Scientist: The target is a zona pellucida sperm-binding protein 1/4 Ig-like domain-containing protein from Acipenser ruthenus: MMLKVPKDEFIDLTIKFLVVDANGRYVFAEHIASQCKYSVKKDLDESWLFETAYDGCYVQMEGNQASLQVVLLATAADGRIEITENVPVKCIITTDVEPHPTDYPMNRFTMGDPLYC

The starting binder is a nanobody, numbered sequentially rather than by an antibody scheme: QVKLEESGGGSVQAGGSLRLSCAASGHAISDYPVGWFRQVPGKEREGVARINSLLGRTWYADSVRDRFTISQDNAKNTVYLQMNSLKLEDTAIYYCTLSLDVLNFGDDDYDVWGQGTQVTVSS

Co-folded model of the target and the binder:
């Protein structure tokens, strides 16, 4: 499962990803990435990329859909939060061996699309 | 893991000043809510000051308001407590604390604690 935020979505802001833990606490995904099977990085096009395995922390499975509630922070140069955005990242598991391009679920923003799984 | 190391404690006469330092290792201290607590032996810990740089918020206990200032130096990965106009009642062990809940600004849910530094104010 992935969330990609284009470099120009939030001009002059730094993107950080939060997840909500079992106690309702907001934690940086990068701080728990190794134990939770997350990856947080910049892609080659300077987009912000969050990735998780299907068995990553707090990933919920409902039928053939995996979901994770992500909170996106856009911070100013002084580190202060300018924008907070709730992003329900969803991935639909298909019965096909290879992903079909039309099977990619879309988030409500033009920000990064979760790849189907 | 994040670890905290306090310094700058000691003895001072009433009306004097001290600056406590809390250096973090492992993570950027600006990513976390940071608090100073103090404890007189045999009494409960009390909150003194806290900062959440993500929220742009600071808080002070009424007993220290206008005398103490919490601040942060990101280049040194350090939080400071500037203590001015010290009183006998400020004598305590001071603890630097950090919350893993990055949006916390309450007086609880502090997960990481330093070893403490003694402040003694004499007349």

Where do they meet?

Colleague: Mostly along the target's strands. In the binder's CDR3, D101 and V102 hydrogen-bond to the backbone of target Y26, V102 and L103 cover target L18, and D111 forms a salt bridge with target R25. In CDR1, D31 pairs with target K16, while H27 and Y32 meet the helix at target H31. CDR2's L54 lies against target F28 and I81, sharing a backbone hydrogen bond with the latter. All structures and binding outcomes here are computed, not measured.

Scientist: Each trial mutates the best binder so far, our reference. Is L54Q/D111E predicted to outperform the start?

Colleague: No, it underperforms badly, with no reliable placement on the target. Glutamine puts a polar group beside hydrophobic target F28 and I81, and glutamate lengthens the acid facing target R25. Either mutation could be responsible.

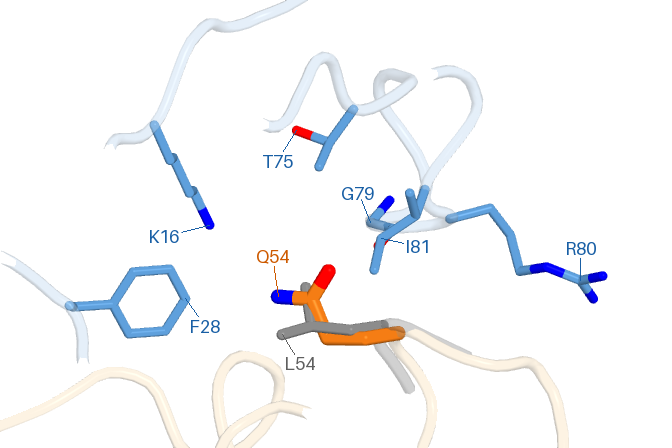
L54Q near target F28 and I81, with the old side chain gray, the new one orange and target residues blue. The close-ups each come from a single predicted structure, whose polar contacts are dashed; the description keeps to bonds found in a majority of the models.

Scientist: Would T58I/G106D be preferred over the reference?

Colleague: No, neither is predicted to bind better. Positions 58 in CDR2 and 106 in CDR3 make no lasting target contact before or after, which probably explains the tolerance.

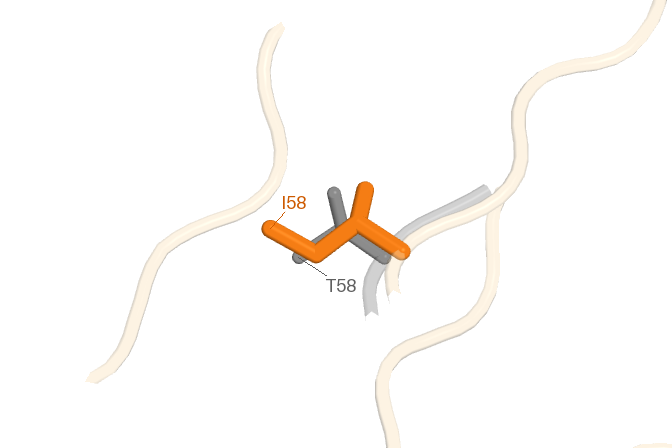
T58I, with no target residue close enough to draw.

Scientist: Is D31Y/L55D expected to keep, gain or lose binding?

Colleague: Likely to lose a great deal. Tyrosine still touches target F28 but cannot form the salt bridge to target K16, and binder positions 31 and 32 both stop nestling against target H31. Position 55 merely shifts from grazing target I81 to grazing R80, so I suspect the CDR1 losses.

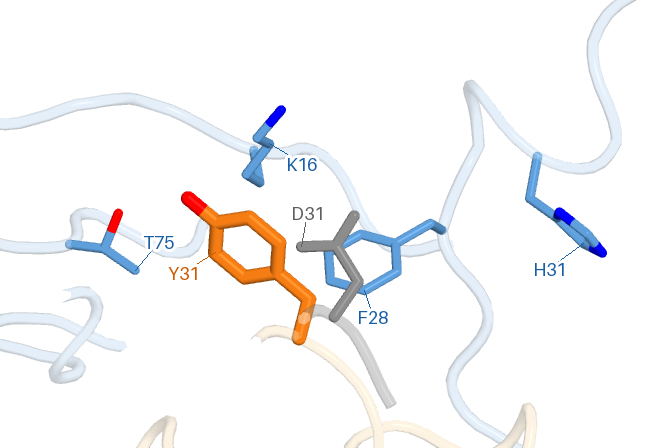
D31Y with target K16, F28 and H31.

Scientist: Say we engineer in H27D/S99T/D111L. Gain, loss or no real change?

Colleague: No real change is predicted. D27 only brushes target H31, T99 makes no stable contact, and V102 loses its packing against target Y26. L111 gives up the salt bridge to target R25, but binder D109 takes it over, perhaps compensating.

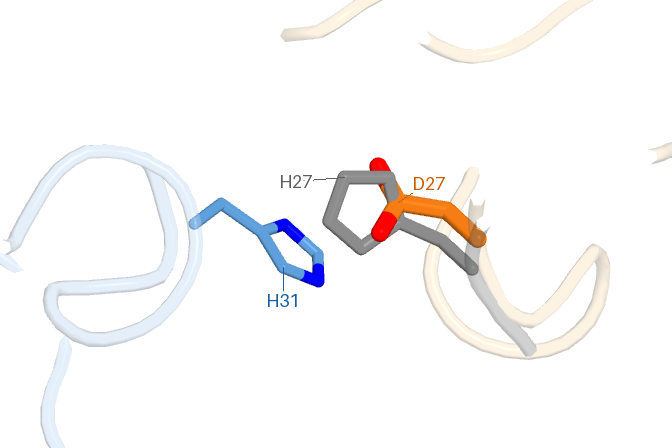
H27D beside target H31.

Scientist: Does L54I/D101E damage the interface?

Colleague: Yes, predicted binding suffers severely, and no dependable complex emerges. Isoleucine branches closer to the backbone that bonds to target I81, while glutamate lengthens the residue bonding to target Y26. Either might disturb a close fit.

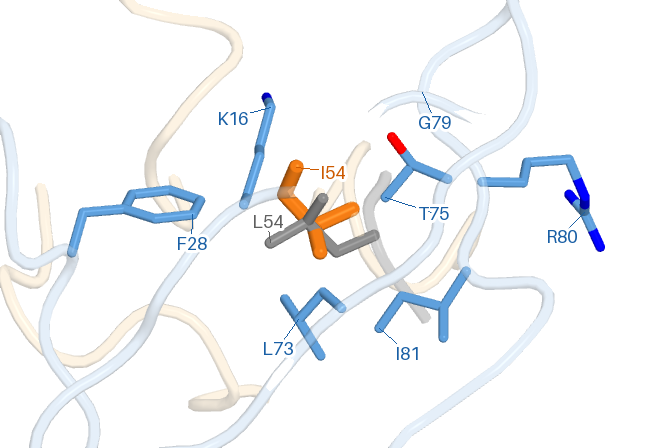
L54I among target F28, T75 and I81.

Scientist: If L55N/L100A/D111L were the only difference, would binding remain the same?

Colleague: No, it is predicted to fall sharply, leaving the pose uncertain. D111L was tolerated earlier, so suspicion falls on the polar residue at 55 or the shrunken one at 100. Both leucines touched the target only lightly, so contacts explain little.

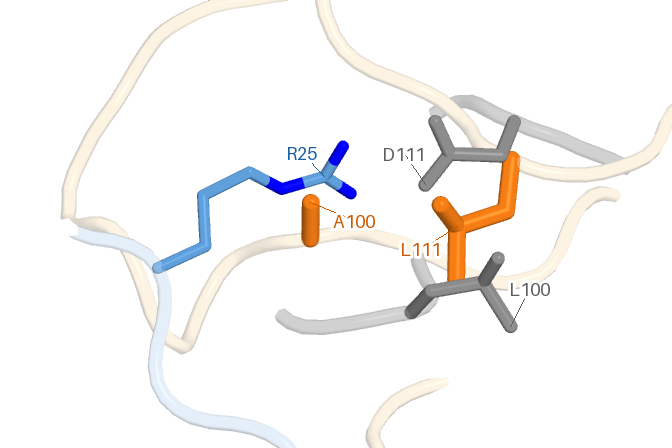
D111L and L100A near target R25, with the variant laid onto the earlier design's pose.

Scientist: Does L54F/G56E outperform the reference?

Colleague: No, it is predicted to do far worse, with no trustworthy binding mode. Phenylalanine may be too bulky beside target F28 and I81. Alternatively, replacing the flexible glycine near target R80 may strain CDR2, despite the complementary charge.

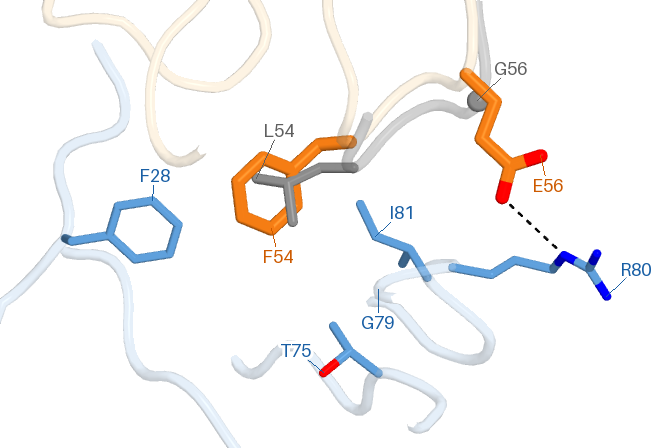
L54F and G56E near target F28, R80 and I81.

Scientist: Would V102F/D109E be preferred?

Colleague: No, the predictions strongly favor the reference and cannot place this variant convincingly. V102 sits among target L18, Y26 and F28, where a large ring could disrupt its backbone hydrogen bond. D109 only skims target R25, making it the lesser suspect.

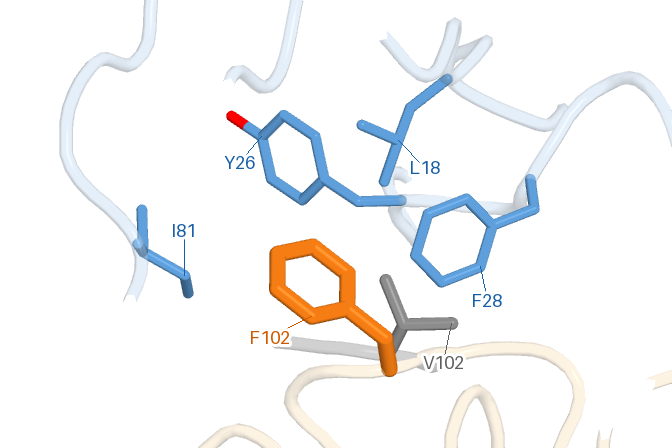
V102F among target L18, Y26 and F28.

Scientist: What is expected of R57K/L100F: keep, gain or lose?

Colleague: Likely to gain binding, and it becomes the reference. Position 57 stays clear of the target, and F100 grazes target R25, Y26 and V27 as leucine did. Binder Y32 now rests on target F28, while D31 loses target H31 and L54 loses F28. The ring may reshape the loops, but the contacts offer no clear explanation.

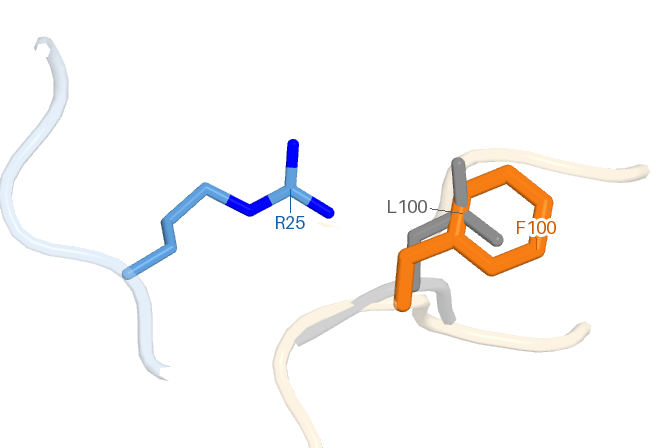
L100F near target R25.

Scientist: Say we add Y32W/F100Y/D101E. Gain, loss or no real change?

Colleague: A predicted loss. W32 trades target F28 for H31, whereas Y100 keeps the same light contacts and E101 retains the hydrogen bond to target Y26 while adding packing there. The displaced CDR1 ring is a plausible cause, though not isolated.

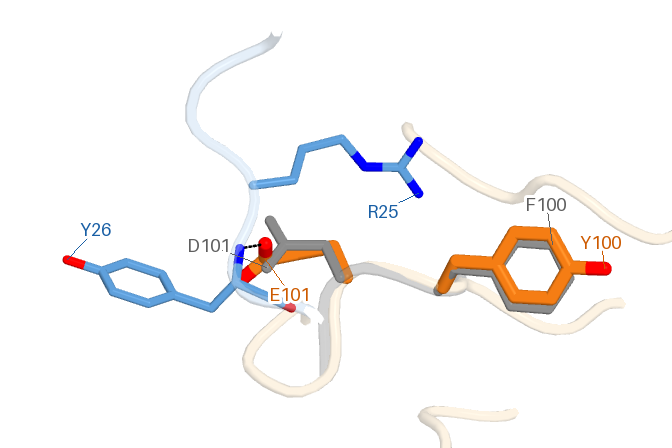
D101E and F100Y with target R25 and Y26.

Scientist: Does D31E/G56W harm the interface?

Colleague: Yes, binding likely suffers. E31 keeps the salt bridge to target K16, and W56 leans on target R80, but L54 loses its backbone hydrogen bond to target I81. The bulky tryptophan may push CDR2 out of position.

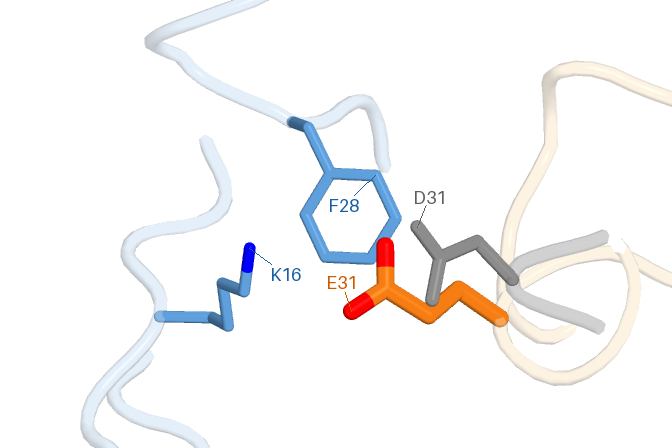
D31E with target K16 and F28.

Scientist: With only S99D/D101Y/L103M changed, would binding stay the same?

Colleague: No, it is predicted to drop steeply, with no credible docking. D99 adds an acid near target R25, but Y101 replaces another with a large ring, and M103 alters the fit against target L18 and Y26. Their effects cannot be separated.

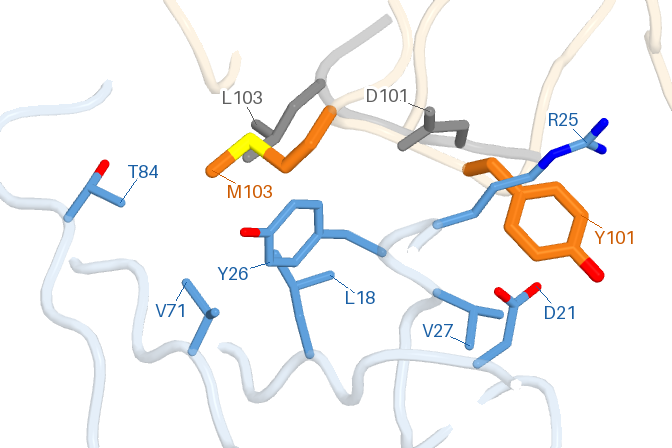
D101Y and L103M near target L18, R25 and Y26.

Scientist: Does D101T/V102G outperform the reference?

Colleague: No, it falls far short in the predictions, and its position is unresolved. Threonine removes the charge beside target R25. Glycine removes the side chain covering target L18 and F28 and may loosen the backbone pairing with target Y26.

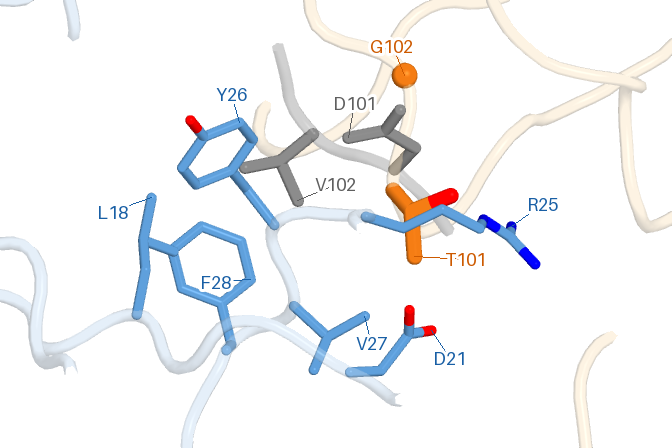
V102G and D101T near target L18, R25, Y26 and F28, with the variant laid onto the earlier design's pose.

Scientist: Would D109K/D111A be preferred?

Colleague: No, the reference is predicted to bind better. There, both aspartates form salt bridges with target R25, and neither replacement holds any contact. Unlike with D111L earlier, no acid remains at 109 to compensate, and lysine may repel the arginine.

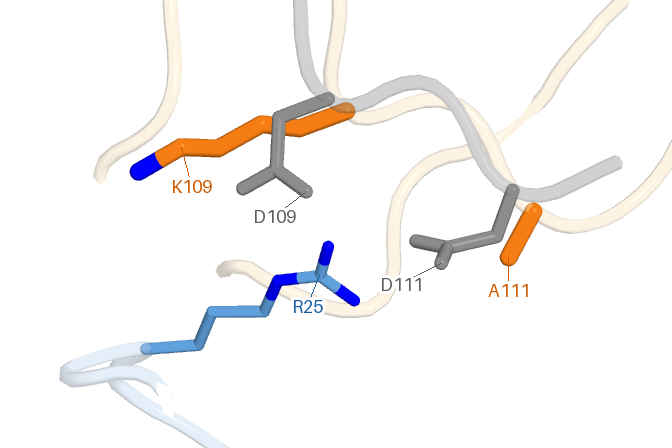
D109K and D111A near target R25.

Scientist: Should I29V/F100Y/D107S keep, gain or lose binding?

Colleague: Likely to gain, so it is carried forward as the reference. Positions 29 and 107 have no persistent target contacts, while Y100 now settles against target H31. That aromatic pairing may help, although F100Y also appeared in a losing combination, so the other mutations could matter.

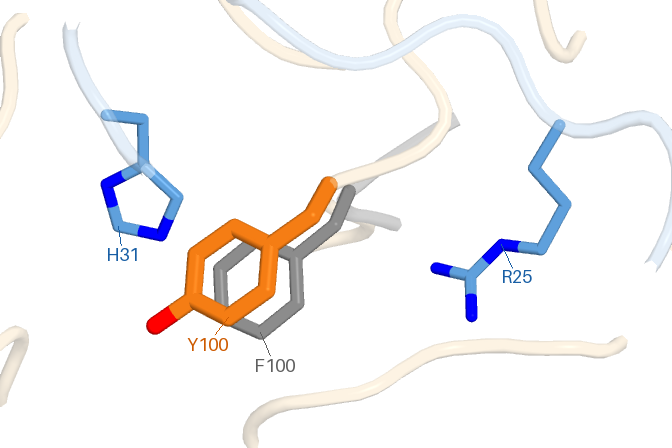
F100Y with target R25 and H31.

Scientist: Suppose we introduce Y32S/S99Y/L103I. Gain, loss or no real change?

Colleague: A large predicted loss, without a well-defined complex. Serine removes the ring lying on target F28, tyrosine adds bulk near target R25, and isoleucine reshapes the contact with target L18 and Y26. Any could contribute.

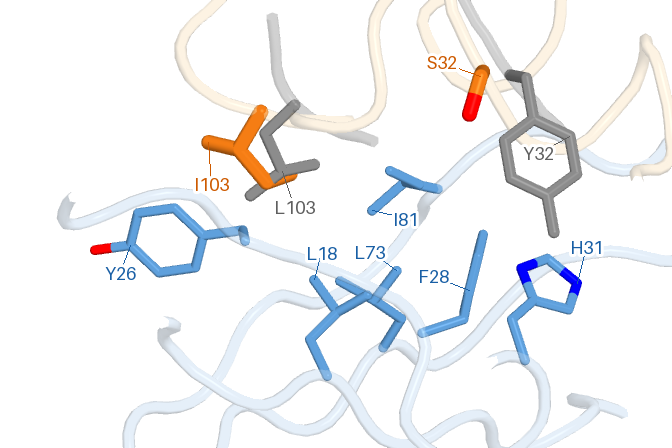
L103I and Y32S near target L18, Y26 and F28.

Scientist: Does L103Y/D109E damage the interface?

Colleague: Yes, binding likely weakens. Y103 still meets target L18 and Y26, while E109 loses a faint contact with target R25. These small differences explain little, though leucine may fit the hydrophobic patch better.

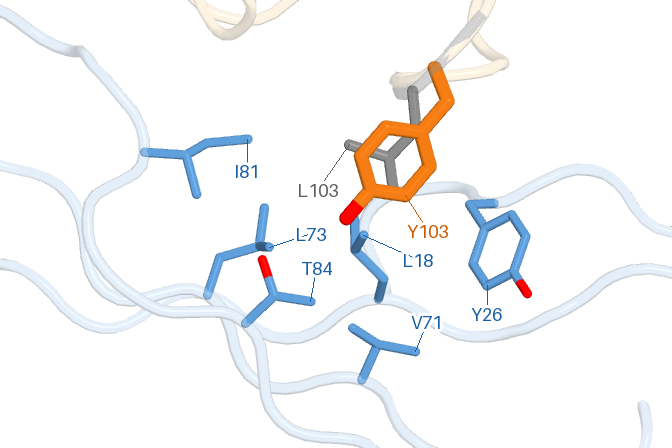
L103Y with target L18, Y26 and I81.

Scientist: Would Y32F/Y100S/D111M leave binding the same?

Colleague: No, a large decrease is predicted. S100 leaves target H31, F32 moves there from target F28, and binder H27 loses its hydrogen bond to that histidine. L54 regains target F28, and D109 replaces the salt bridge to target R25 lost at 111, so I suspect the changes around the helix.

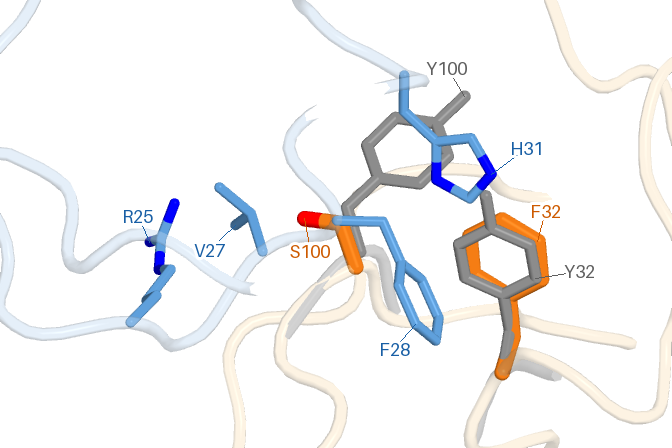
Y100S and Y32F near target V27, F28 and H31.

Scientist: Does Y100L/L103F/S107G outperform the reference?

Colleague: No, it is predicted to underperform heavily. L100 still touches target H31, and G107 stays out of contact. F103 additionally reaches target L73 and I81, and V102 regains packing on target Y26, but L54 loses its backbone hydrogen bond to target I81. The larger ring at 103 may crowd CDR2.

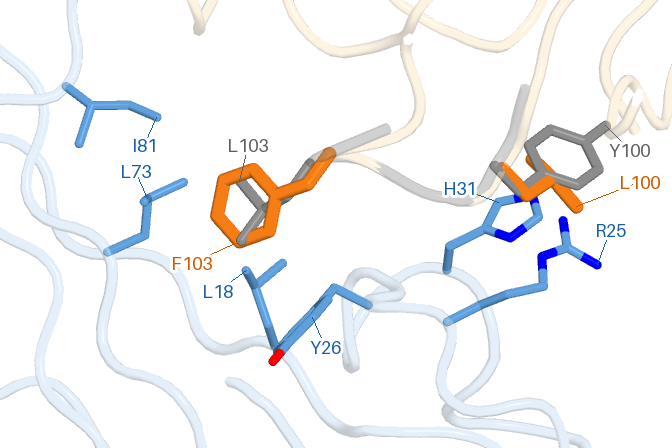
L103F and Y100L near target L18, H31, L73 and I81.

Scientist: Which design comes out best overall?

Colleague: The one carrying I29V/R57K/L100Y/D107S. It is predicted to bind better than the start, with moderate confidence in its interface: QVKLEESGGGSVQAGGSLRLSCAASGHAVSDYPVGWFRQVPGKEREGVARINSLLGKTWYADSVRDRFTISQDNAKNTVYLQMNSLKLEDTAIYYCTLSYDVLNFGSDDYDVWGQGTQVTVSS

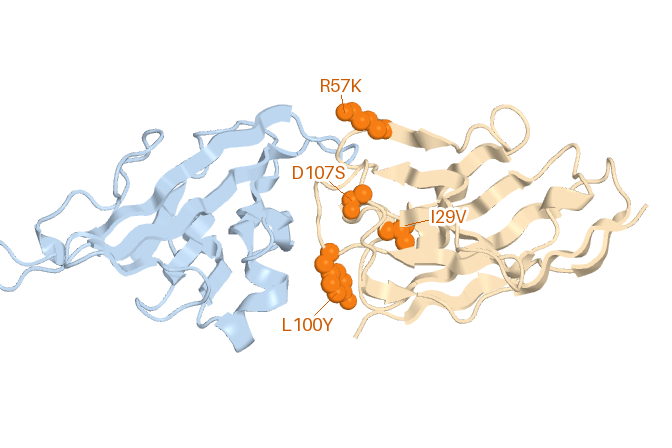
The final complex, with the target pale blue, the binder pale orange and side chains differing from the start as orange spheres.

Scientist: So what does this target want?

Colleague: The predictions favor preserving the backbone hydrogen bonds from binder V102 to target Y26 and from binder L54 to target I81. They favor medium-sized aliphatic side chains there and at L103, with D101 alongside. Target K16 is best met by an acid at binder 31, and target R25 by one at 109 or 111. Tyrosine at 32 suits target F28, and an aromatic at 100, preferably tyrosine, suits the surface near target H31.

Since the mutations came in groups, these preferences are inferences. The predictions argue against shrinking 32, 100 or 102, removing both acids at 109 and 111, or adding bulk at 54, 56, 102 or 103, even when it brings new contacts.